# Tuning a minibinder against a YbaK-like protein

The target is a YbaK/aminoacyl-tRNA synthetase-associated domain-containing protein from the Microgenomates group, possibly just one domain of it.

Target sequence: MSVYEKIIQLLQDNKIEYQSLEHEPTPTCEDSARVRGTSMDMGAKALICFADKKPILIVLPCSTKLDVKSFKNLFGVKDLRFATSDEVTSLTGLQIGAIPPLGNLFGMPTYIEKSLGTNESVAFNAGDRCKSIIMRYSDYERVCGGIIGQYGQAKAN

Starting binder, a 65-residue miniprotein: QGNTFELRATNPAALEILAAIFPRHRRLFRRLARRYEEEGQGFLITFRREDGRPRLVSVDPLPPQ

Predicted starting complex, target first:
Amino acid sequence: MSVYEKIIQLLQDNKIEYQSLEHEPTPTCEDSARVRGTSMDMGAKALICFADKKPILIVLPCSTKLDVKSFKNLFGVKDLRFATSDEVTSLTGLQIGAIPPLGNLFGMPTYIEKSLGTNESVAFNAGDRCKSIIMRYSDYERVCGGIIGQYGQAKAN
Amino acid sequence: QGNTFELRATNPAALEILAAIFPRHRRLFRRLARRYEEEGQGFLITFRREDGRPRLVSVDPLPPQ
């Protein structure tokens, strides 16, 4: 089963309503927002990081960036780095930009930036740069099982 | 804001993750995950920053959704 099919199965098993979209490849958050007709704030980006050599998934609104110092201080992490493209593929079988914000699909803990929850809906690439899902944020939060906290910060202008 | 910060765990799976992240509190978080009675019942976990180190202050039930 593809990652996309696993996501659909998860949502159907939980009787969750969702909108699925097929579109041109969207390598950036800006491209995704444009093709979906959604805001940057409701778009979820998934960042695979290594926290003291352990892989984790950090989920942020597309409008924010990771606050690395705050994350390290919050969890007592000495080394936090982004995964390379090869590491992303090794962990997920996917390319960067296709990673869904569901670390449970890959055996990774998920950390969700709390400001994503200020939107009623969330939108993300669902295991494929050509496939998006839009769903209620509360349903996403429930099936993800992630740790919600303040991990993001505003992007510099 | 101050010296405190909050994490939310809204299901048993999140509590198991917290048990792994904070091994000093592993038994507490695993107990909460196992004794979870109501679907959707979550917890607010409050920490205080002390000399760059997080210290657990409280674990409180979140209101029902």

The site centres on the target's Gly145 to Tyr151, a stretch of loop and strand. Around it lie the target's hydrophobic Leu74, Phe75, Pro109 and Tyr111 and its charged Lys114 and Glu141.

All structures and outcomes here come from computational predictions of the interface, not from measurements. Each step mutates the best binder so far, called the template, and is compared with it.

## Step 1. Isoleucine 17 to lysine

Does binding survive mutating isoleucine 17 to lysine intact?

Result: No, predicted binding weakens greatly, and the template stays.

Ile17, in the binder's first helix, rests against the target's Pro109 and Ile147. With lysine, no reliable complex emerges. These nonpolar neighbours probably offer nothing to compensate for burying a charge.

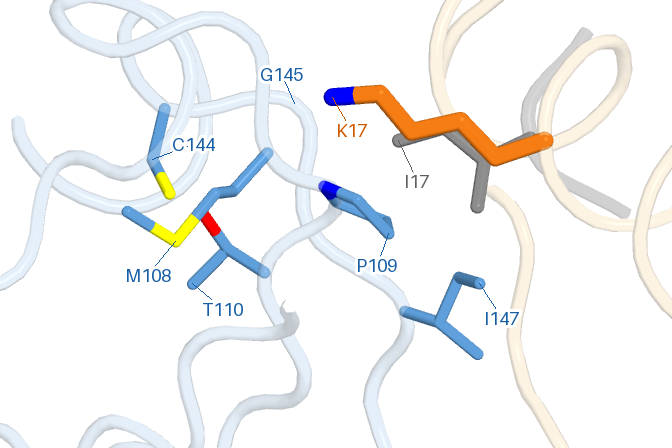
Isoleucine 17 to lysine near the target's Pro109 and Ile147, with the old side chain gray, the new one orange and target residues blue. In every panel, a dashed line is a polar contact in that particular model; the text counts only contacts that most of the models share.

## Step 2. Arginine 8 to lysine

Does changing arginine 8 to lysine leave the binder's affinity intact?

Result: Predicted affinity actually increases, and this variant becomes the template.

Arg8, on the binder's first strand, forms a salt bridge with the target's Glu141. It also lies against the target's Ile148, and their backbones share a hydrogen bond. Lysine keeps the positive charge and all these interactions, so the contacts do not explain the gain.

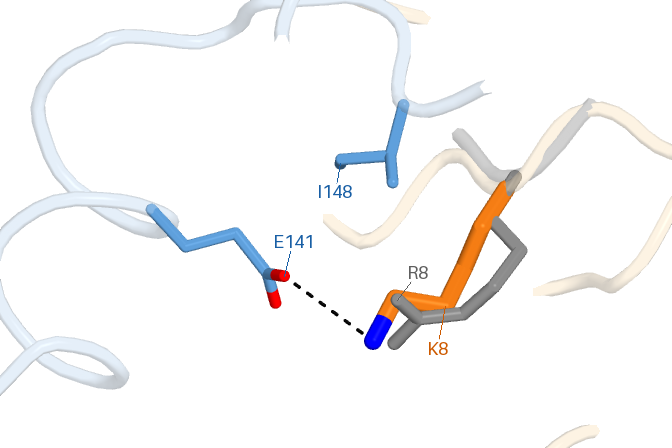
Arginine 8 to lysine, with the target's Glu141 and Ile148.

## Step 3. Mutations at 8, 17 and 18

True or false: would lysine 8 to alanine, isoleucine 17 to methionine and leucine 18 to proline together boost affinity?

Result: False; computed affinity drops steeply.

The variant cannot be placed on the target with confidence. Alanine cannot replace Lys8's salt bridge, and methionine reshapes a side chain touching the target's Pro109 and Ile147. Proline may distort the helix where Leu18 meets the same Ile147. Any of the three could contribute.

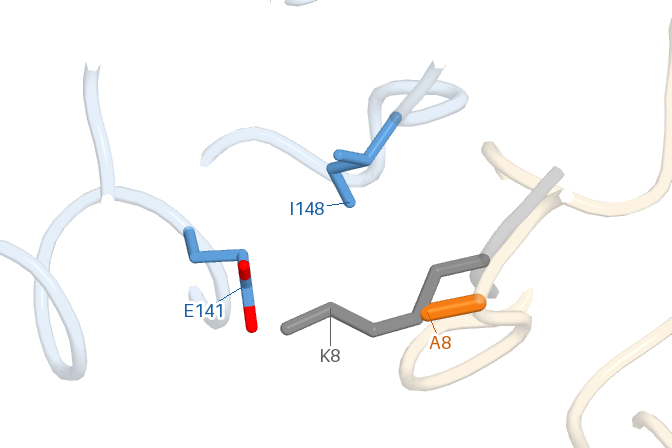
Lysine 8 to alanine, laid onto the template's pose, with the target's Glu141 and Ile148.

## Step 4. Lysine 8 to glutamate

Is lysine 8 to glutamate affinity-enhancing, affinity-reducing or neutral?

Result: Affinity-reducing, according to the prediction.

Reversing the charge trades the salt bridge to the target's Glu141 for one to its Lys114, while the contacts with its Ile148 remain. The new pairing seems a poorer one, perhaps because it leaves two acidic side chains near each other.

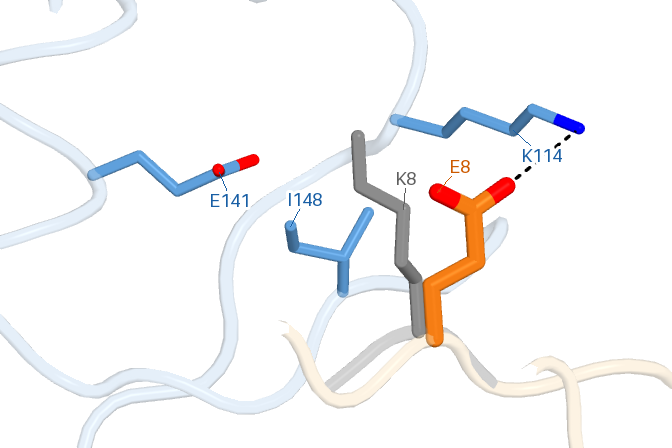
Lysine 8 to glutamate, with the target's Lys114, Glu141 and Ile148.

## Step 5. Alanine 14 to histidine

With alanine 14 to histidine, is binding tightened or loosened?

Result: Greatly loosened, by the look of the model.

Ala14, in the first helix, makes a backbone hydrogen bond with the target's Gly145. The histidine variant has no dependable binding position. Where two backbones approach this closely, there is probably no room for a ring.

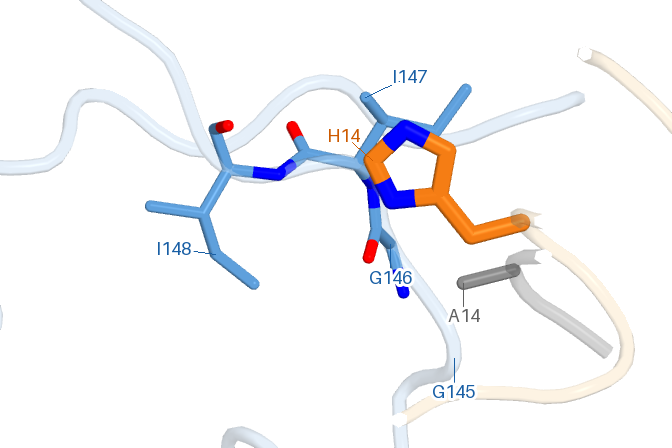
Alanine 14 to histidine, laid onto the template's pose, with the target's Gly145 to Ile148.

## Step 6. Phenylalanine 5 to lysine

How does phenylalanine 5 to lysine affect recognition of the target?

Result: Predicted recognition suffers.

Phe5, on the first strand, leans on the target's Leu74. Lysine still touches that leucine, so the loss is not simply a missing contact. A positive charge may be unwelcome beside this hydrophobic residue.

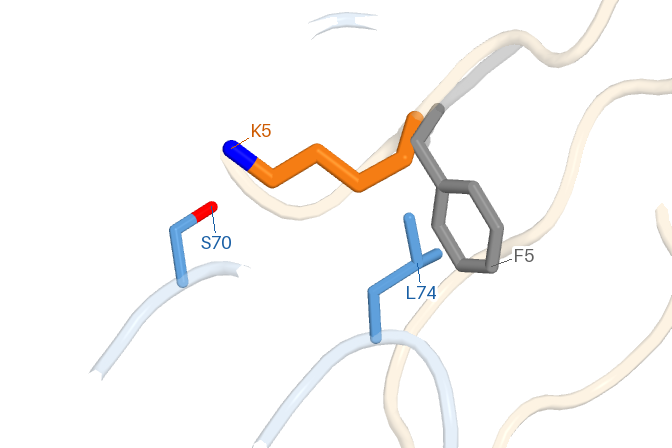
Phenylalanine 5 to lysine, with the target's Ser70 and Leu74.

## Step 7. Mutations at 7, 8 and 22

Does binding survive leucine 7 to methionine, lysine 8 to isoleucine and phenylalanine 22 to tryptophan intact?

Result: No, modelled binding is far weaker.

In the template, Leu7 nestles among the target's Phe75, Ile147 and Tyr151, and Phe22, in a binder loop, also meets Phe75. The variant reshapes both side chains and removes Lys8's charge, and its placement becomes uncertain. The three effects cannot be separated here.

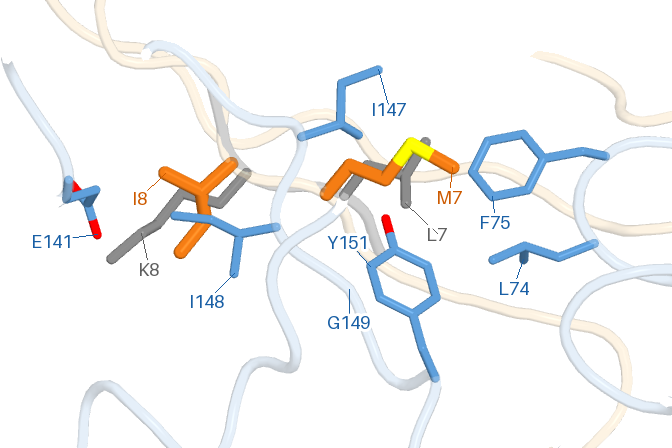
Leucine 7 to methionine and lysine 8 to isoleucine, with target residues including Phe75, Glu141, Ile147 and Tyr151.

## Step 8. Leucine 7 to phenylalanine

Does leucine 7 to phenylalanine leave affinity intact?

Result: No, predicted affinity falls sharply.

Phenylalanine is hydrophobic like leucine, yet no convincing complex forms. The space between the target's Phe75, Ile147 and Tyr151 likely fits a branched leucine but not a larger, rigid ring.

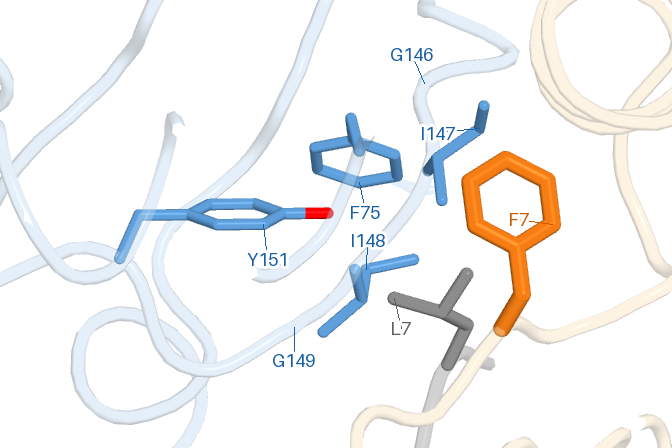
Leucine 7 to phenylalanine, laid onto the template's pose, with target residues including Phe75, Ile147 and Tyr151.

## Step 9. Leucine 7 to methionine

True or false: would leucine 7 to methionine alone boost affinity?

Result: False; expected affinity goes down.

Of Leu7's three target partners, methionine keeps only Ile147, and the binder shifts. The backbone hydrogen bond to the target's Ile148 passes from Lys8 to Glu6. Ile21 leaves the target's Tyr111, while Phe5 picks up its Phe75 and Ile147. Leucine's particular shape appears to help hold the strand in register.

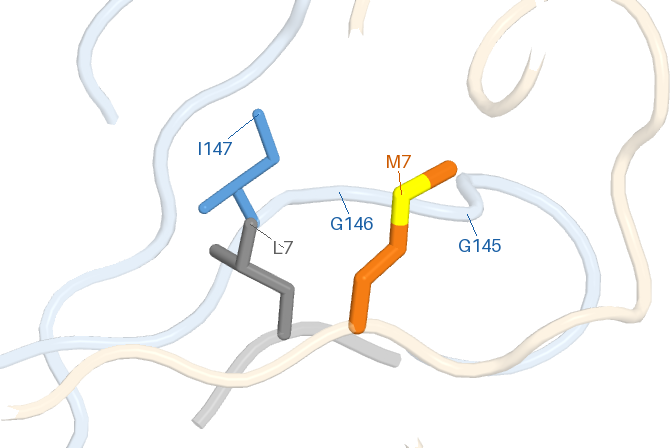
Leucine 7 to methionine, with the old binder laid onto the new pose, near the target's Gly145, Gly146 and Ile147.

## Step 10. Alanine 9 to proline

Would you class alanine 9 to proline as affinity-enhancing, affinity-reducing or neutral?

Result: Strongly affinity-enhancing in the prediction, making this the new template.

Ala9, on the first strand, has no steady target contact, and proline only grazes the target's Gly146 and Ile147. Next door, however, Thr10 gains packing against the target's Cys144 and hydrogen bonds to the backbone of its Gly145 and Gly146. The binder's Asn11 gives up a hydrogen bond to the target's Arg142 backbone. Proline restricts backbone rotation, so it may hold the following loop in a favorable shape.

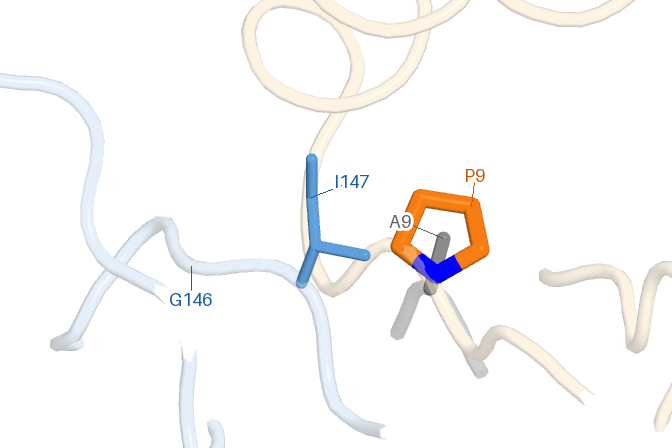
Alanine 9 to proline, with the target's Gly146 and Ile147.

## Step 11. Alanine 13 to arginine

Does alanine 13 to arginine tighten or loosen binding?

Result: It loosens binding, going by the model.

Neither side chain at this first-helix position steadily touches the target. Yet Thr10 loses its packing against the target's Cys144 and its hydrogen bond to Gly145. The effect seems indirect, perhaps a disturbance of the loop leading into the helix.

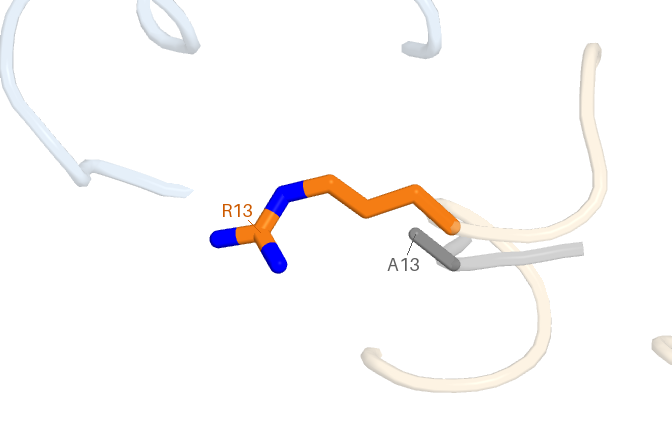
Alanine 13 to arginine, with no target residue close enough to be drawn.

## Step 12. Mutations at 6, 8 and 18

What do glutamate 6 to threonine, lysine 8 to arginine and leucine 18 to arginine together do to recognition?

Result: Predicted recognition suffers badly.

No trustworthy arrangement is found. Threonine cannot keep Glu6's salt bridge to the target's Lys114, and Arg8 undoes step 2. Arg18 brings a charge where leucine covered the target's Ile147. That last change is a plausible culprit, but it is not isolated.

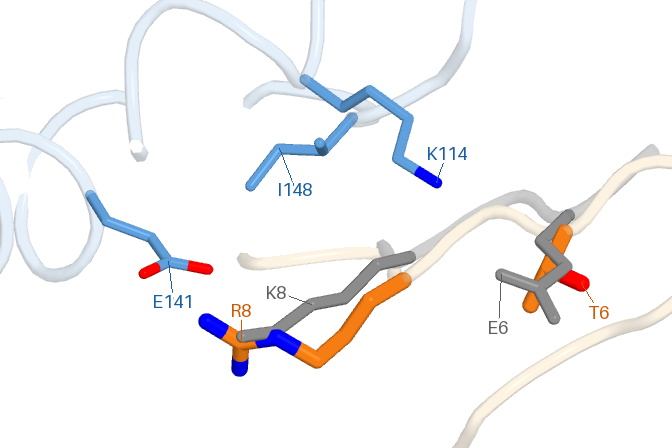
Lysine 8 to arginine and glutamate 6 to threonine, laid onto the template's pose, with the target's Lys114, Glu141 and Ile148.

## Step 13. Glutamate 6 to threonine

Does binding survive glutamate 6 to threonine on its own?

Result: Yes, predicted binding is about the same, and the template stays.

This strand position loses its salt bridge to the target's Lys114 and merely brushes its Ile148 and Gly149. Leu7 regains a contact with the target's Tyr151, while Thr10 drops its hydrogen bond to the target's Gly145. The bridge seems dispensable, which points to the other mutations in step 12.

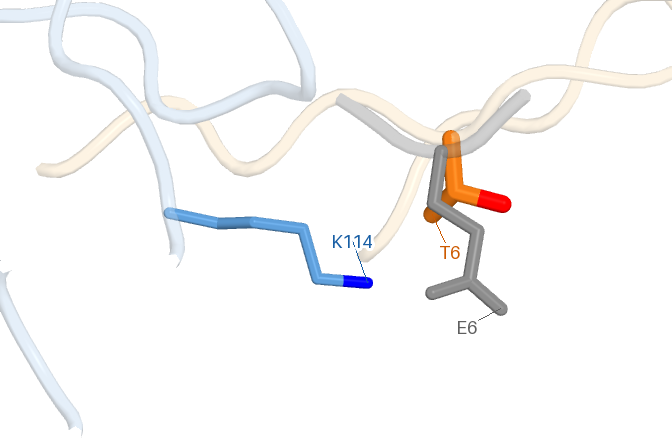
Glutamate 6 to threonine, with the target's Lys114.

## Step 14. Isoleucine 17 to threonine

Does isoleucine 17 to threonine leave affinity intact?

Result: Yes, computed affinity holds about level, so the template is unchanged.

Threonine is branched like isoleucine and still touches the target's Pro109 and Ile147. Set beside step 1, this suggests that the spot accepts a small polar group, though not a long, charged one.

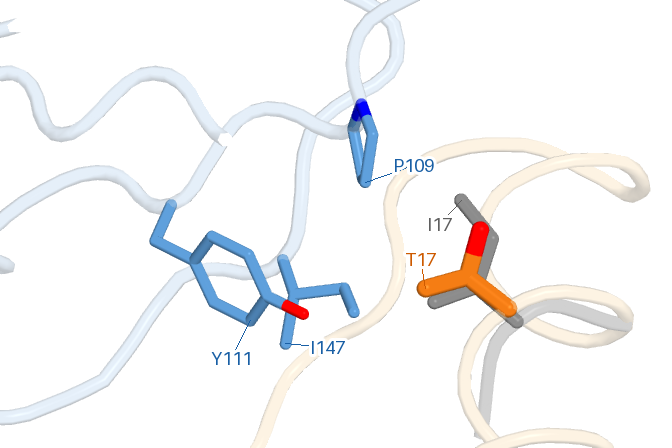
Isoleucine 17 to threonine, with the target's Pro109, Tyr111 and Ile147.

## Step 15. Phenylalanine 5 to valine

True or false: would phenylalanine 5 to valine boost affinity?

Result: False; predicted affinity stays roughly level, and Phe5 is kept.

Valine preserves the contact with the target's Leu74, and Leu7 again reaches the target's Tyr151. An aromatic ring appears unnecessary here, so lysine's trouble in step 6 more likely came from its charge or length.

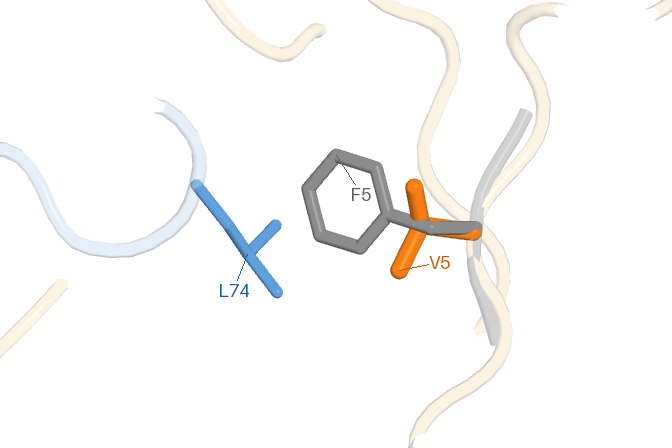
Phenylalanine 5 to valine, with the target's Leu74.

## Step 16. Mutations at 5, 17 and 21

Are phenylalanine 5 to serine, isoleucine 17 to leucine and isoleucine 21 to leucine together affinity-enhancing, affinity-reducing or neutral?

Result: Affinity-enhancing, as modelled, and all three enter the template.

Each position keeps its target partners: Leu74 for Ser5, Pro109 and Ile147 for Leu17, and Phe75 and Tyr111 for Leu21 in the first helix. In addition, the binder's Leu7 and Phe22 now reach Leu74, and Leu7 reaches Tyr151. The smaller serine may let its neighbours close in, and leucine generally suits helices better than isoleucine. No single mutation can be credited.

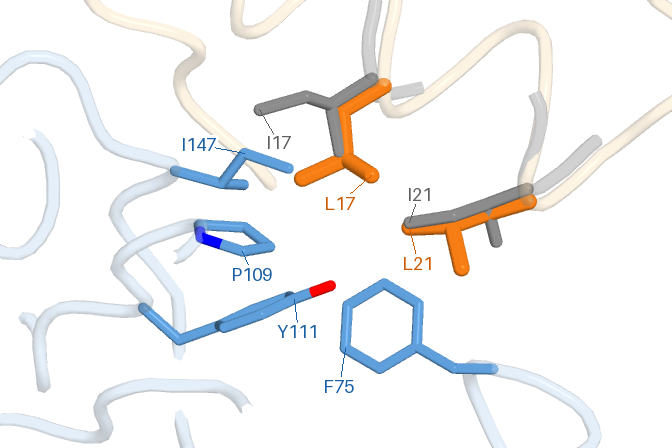
Isoleucine 17 to leucine and isoleucine 21 to leucine, with the target's Phe75, Pro109, Tyr111 and Ile147.

## Step 17. Threonine 10 to tryptophan

With threonine 10 to tryptophan, is binding tightened or loosened?

Result: Much loosened, the prediction suggests.

Thr10 tucks its loop against the target's Cys144, Gly146 and Ile148 and hydrogen-bonds to the backbone of Gly146. With tryptophan, no credible docking remains. The large ring probably cannot fit, and it lacks threonine's hydroxyl group.

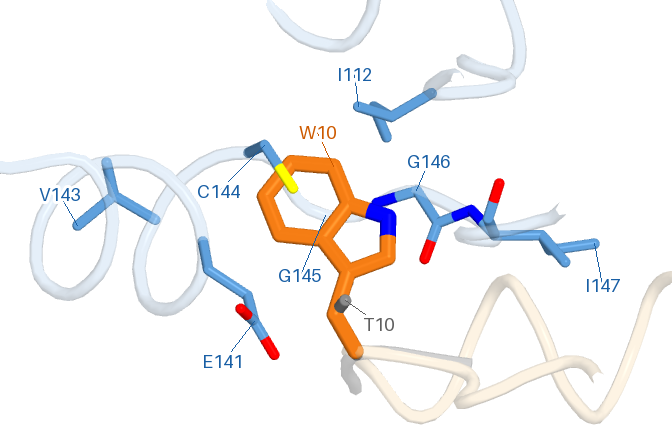
Threonine 10 to tryptophan, laid onto the template's pose, with target residues including Cys144, Gly145 and Gly146.

## Step 18. Leucine 17 to threonine

What effect does leucine 17 to threonine have on recognition?

Result: Predicted recognition looks essentially the same, and Leu17 stays.

Threonine keeps the contact with the target's Ile147 but no longer reaches its Pro109. That contact therefore seems to matter little, and Leu17 is probably not essential to the gain in step 16.

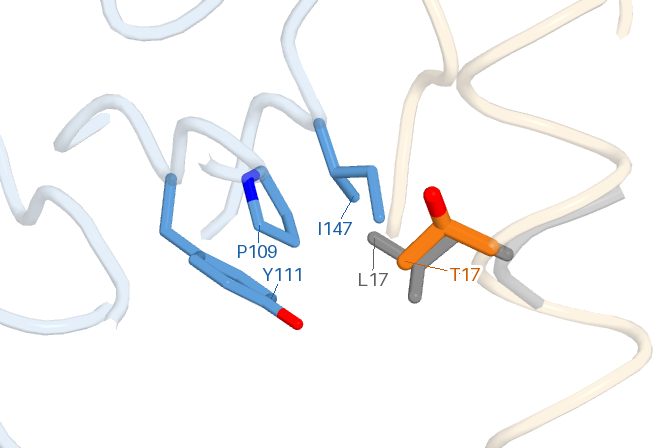
Leucine 17 to threonine, with the target's Pro109, Tyr111 and Ile147.

## What this target wants from a binder

The best design is the template from step 16, carrying Ser5, Lys8, Pro9, Leu17 and Leu21. It is predicted to bind far better than the starting design, with a confidently modelled interface.

Final binder: QGNTSELKPTNPAALELLAALFPRHRRLFRRLARRYEEEGQGFLITFRREDGRPRLVSVDPLPPQ

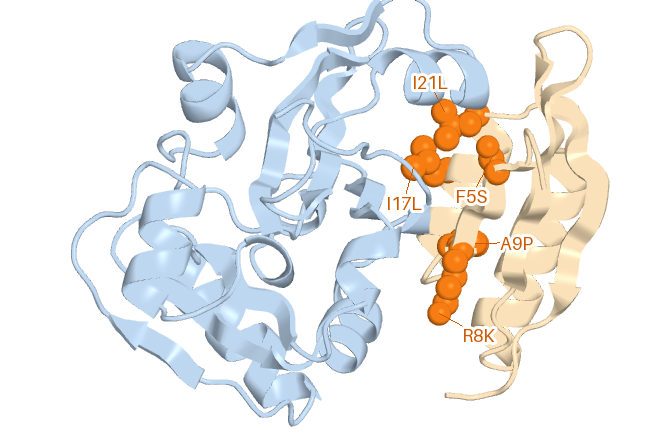
The whole final complex, with the target pale blue, the binder pale orange and side chains that differ from the start as orange spheres.

The predictions favor a binder strand paired with the target's backbone at Ile148. On that strand they favor leucine at 7, fitted among the target's Leu74, Phe75, Ile147 and Tyr151, and lysine at 8, facing its Glu141. Proline at 9 gives the largest gain, apparently by positioning Thr10 against the target's glycine-rich loop.

Hydrophobic side chains complete the modelled interface. The binder's Leu17 and Leu18 cover the target's Ile147, while Leu21 and Phe22 meet its Phe75, and Phe47 and Pro54 touch its Leu74. There is latitude for small, uncharged residues at binder positions 5, 6 and 17.

The predictions disfavor bulky rings at binder positions 7, 10 and 14, methionine at 7, glutamate at 8, and lysine at 5 or 17. They also favor keeping alanine over arginine at 13, even though that position makes no steady contact with the target.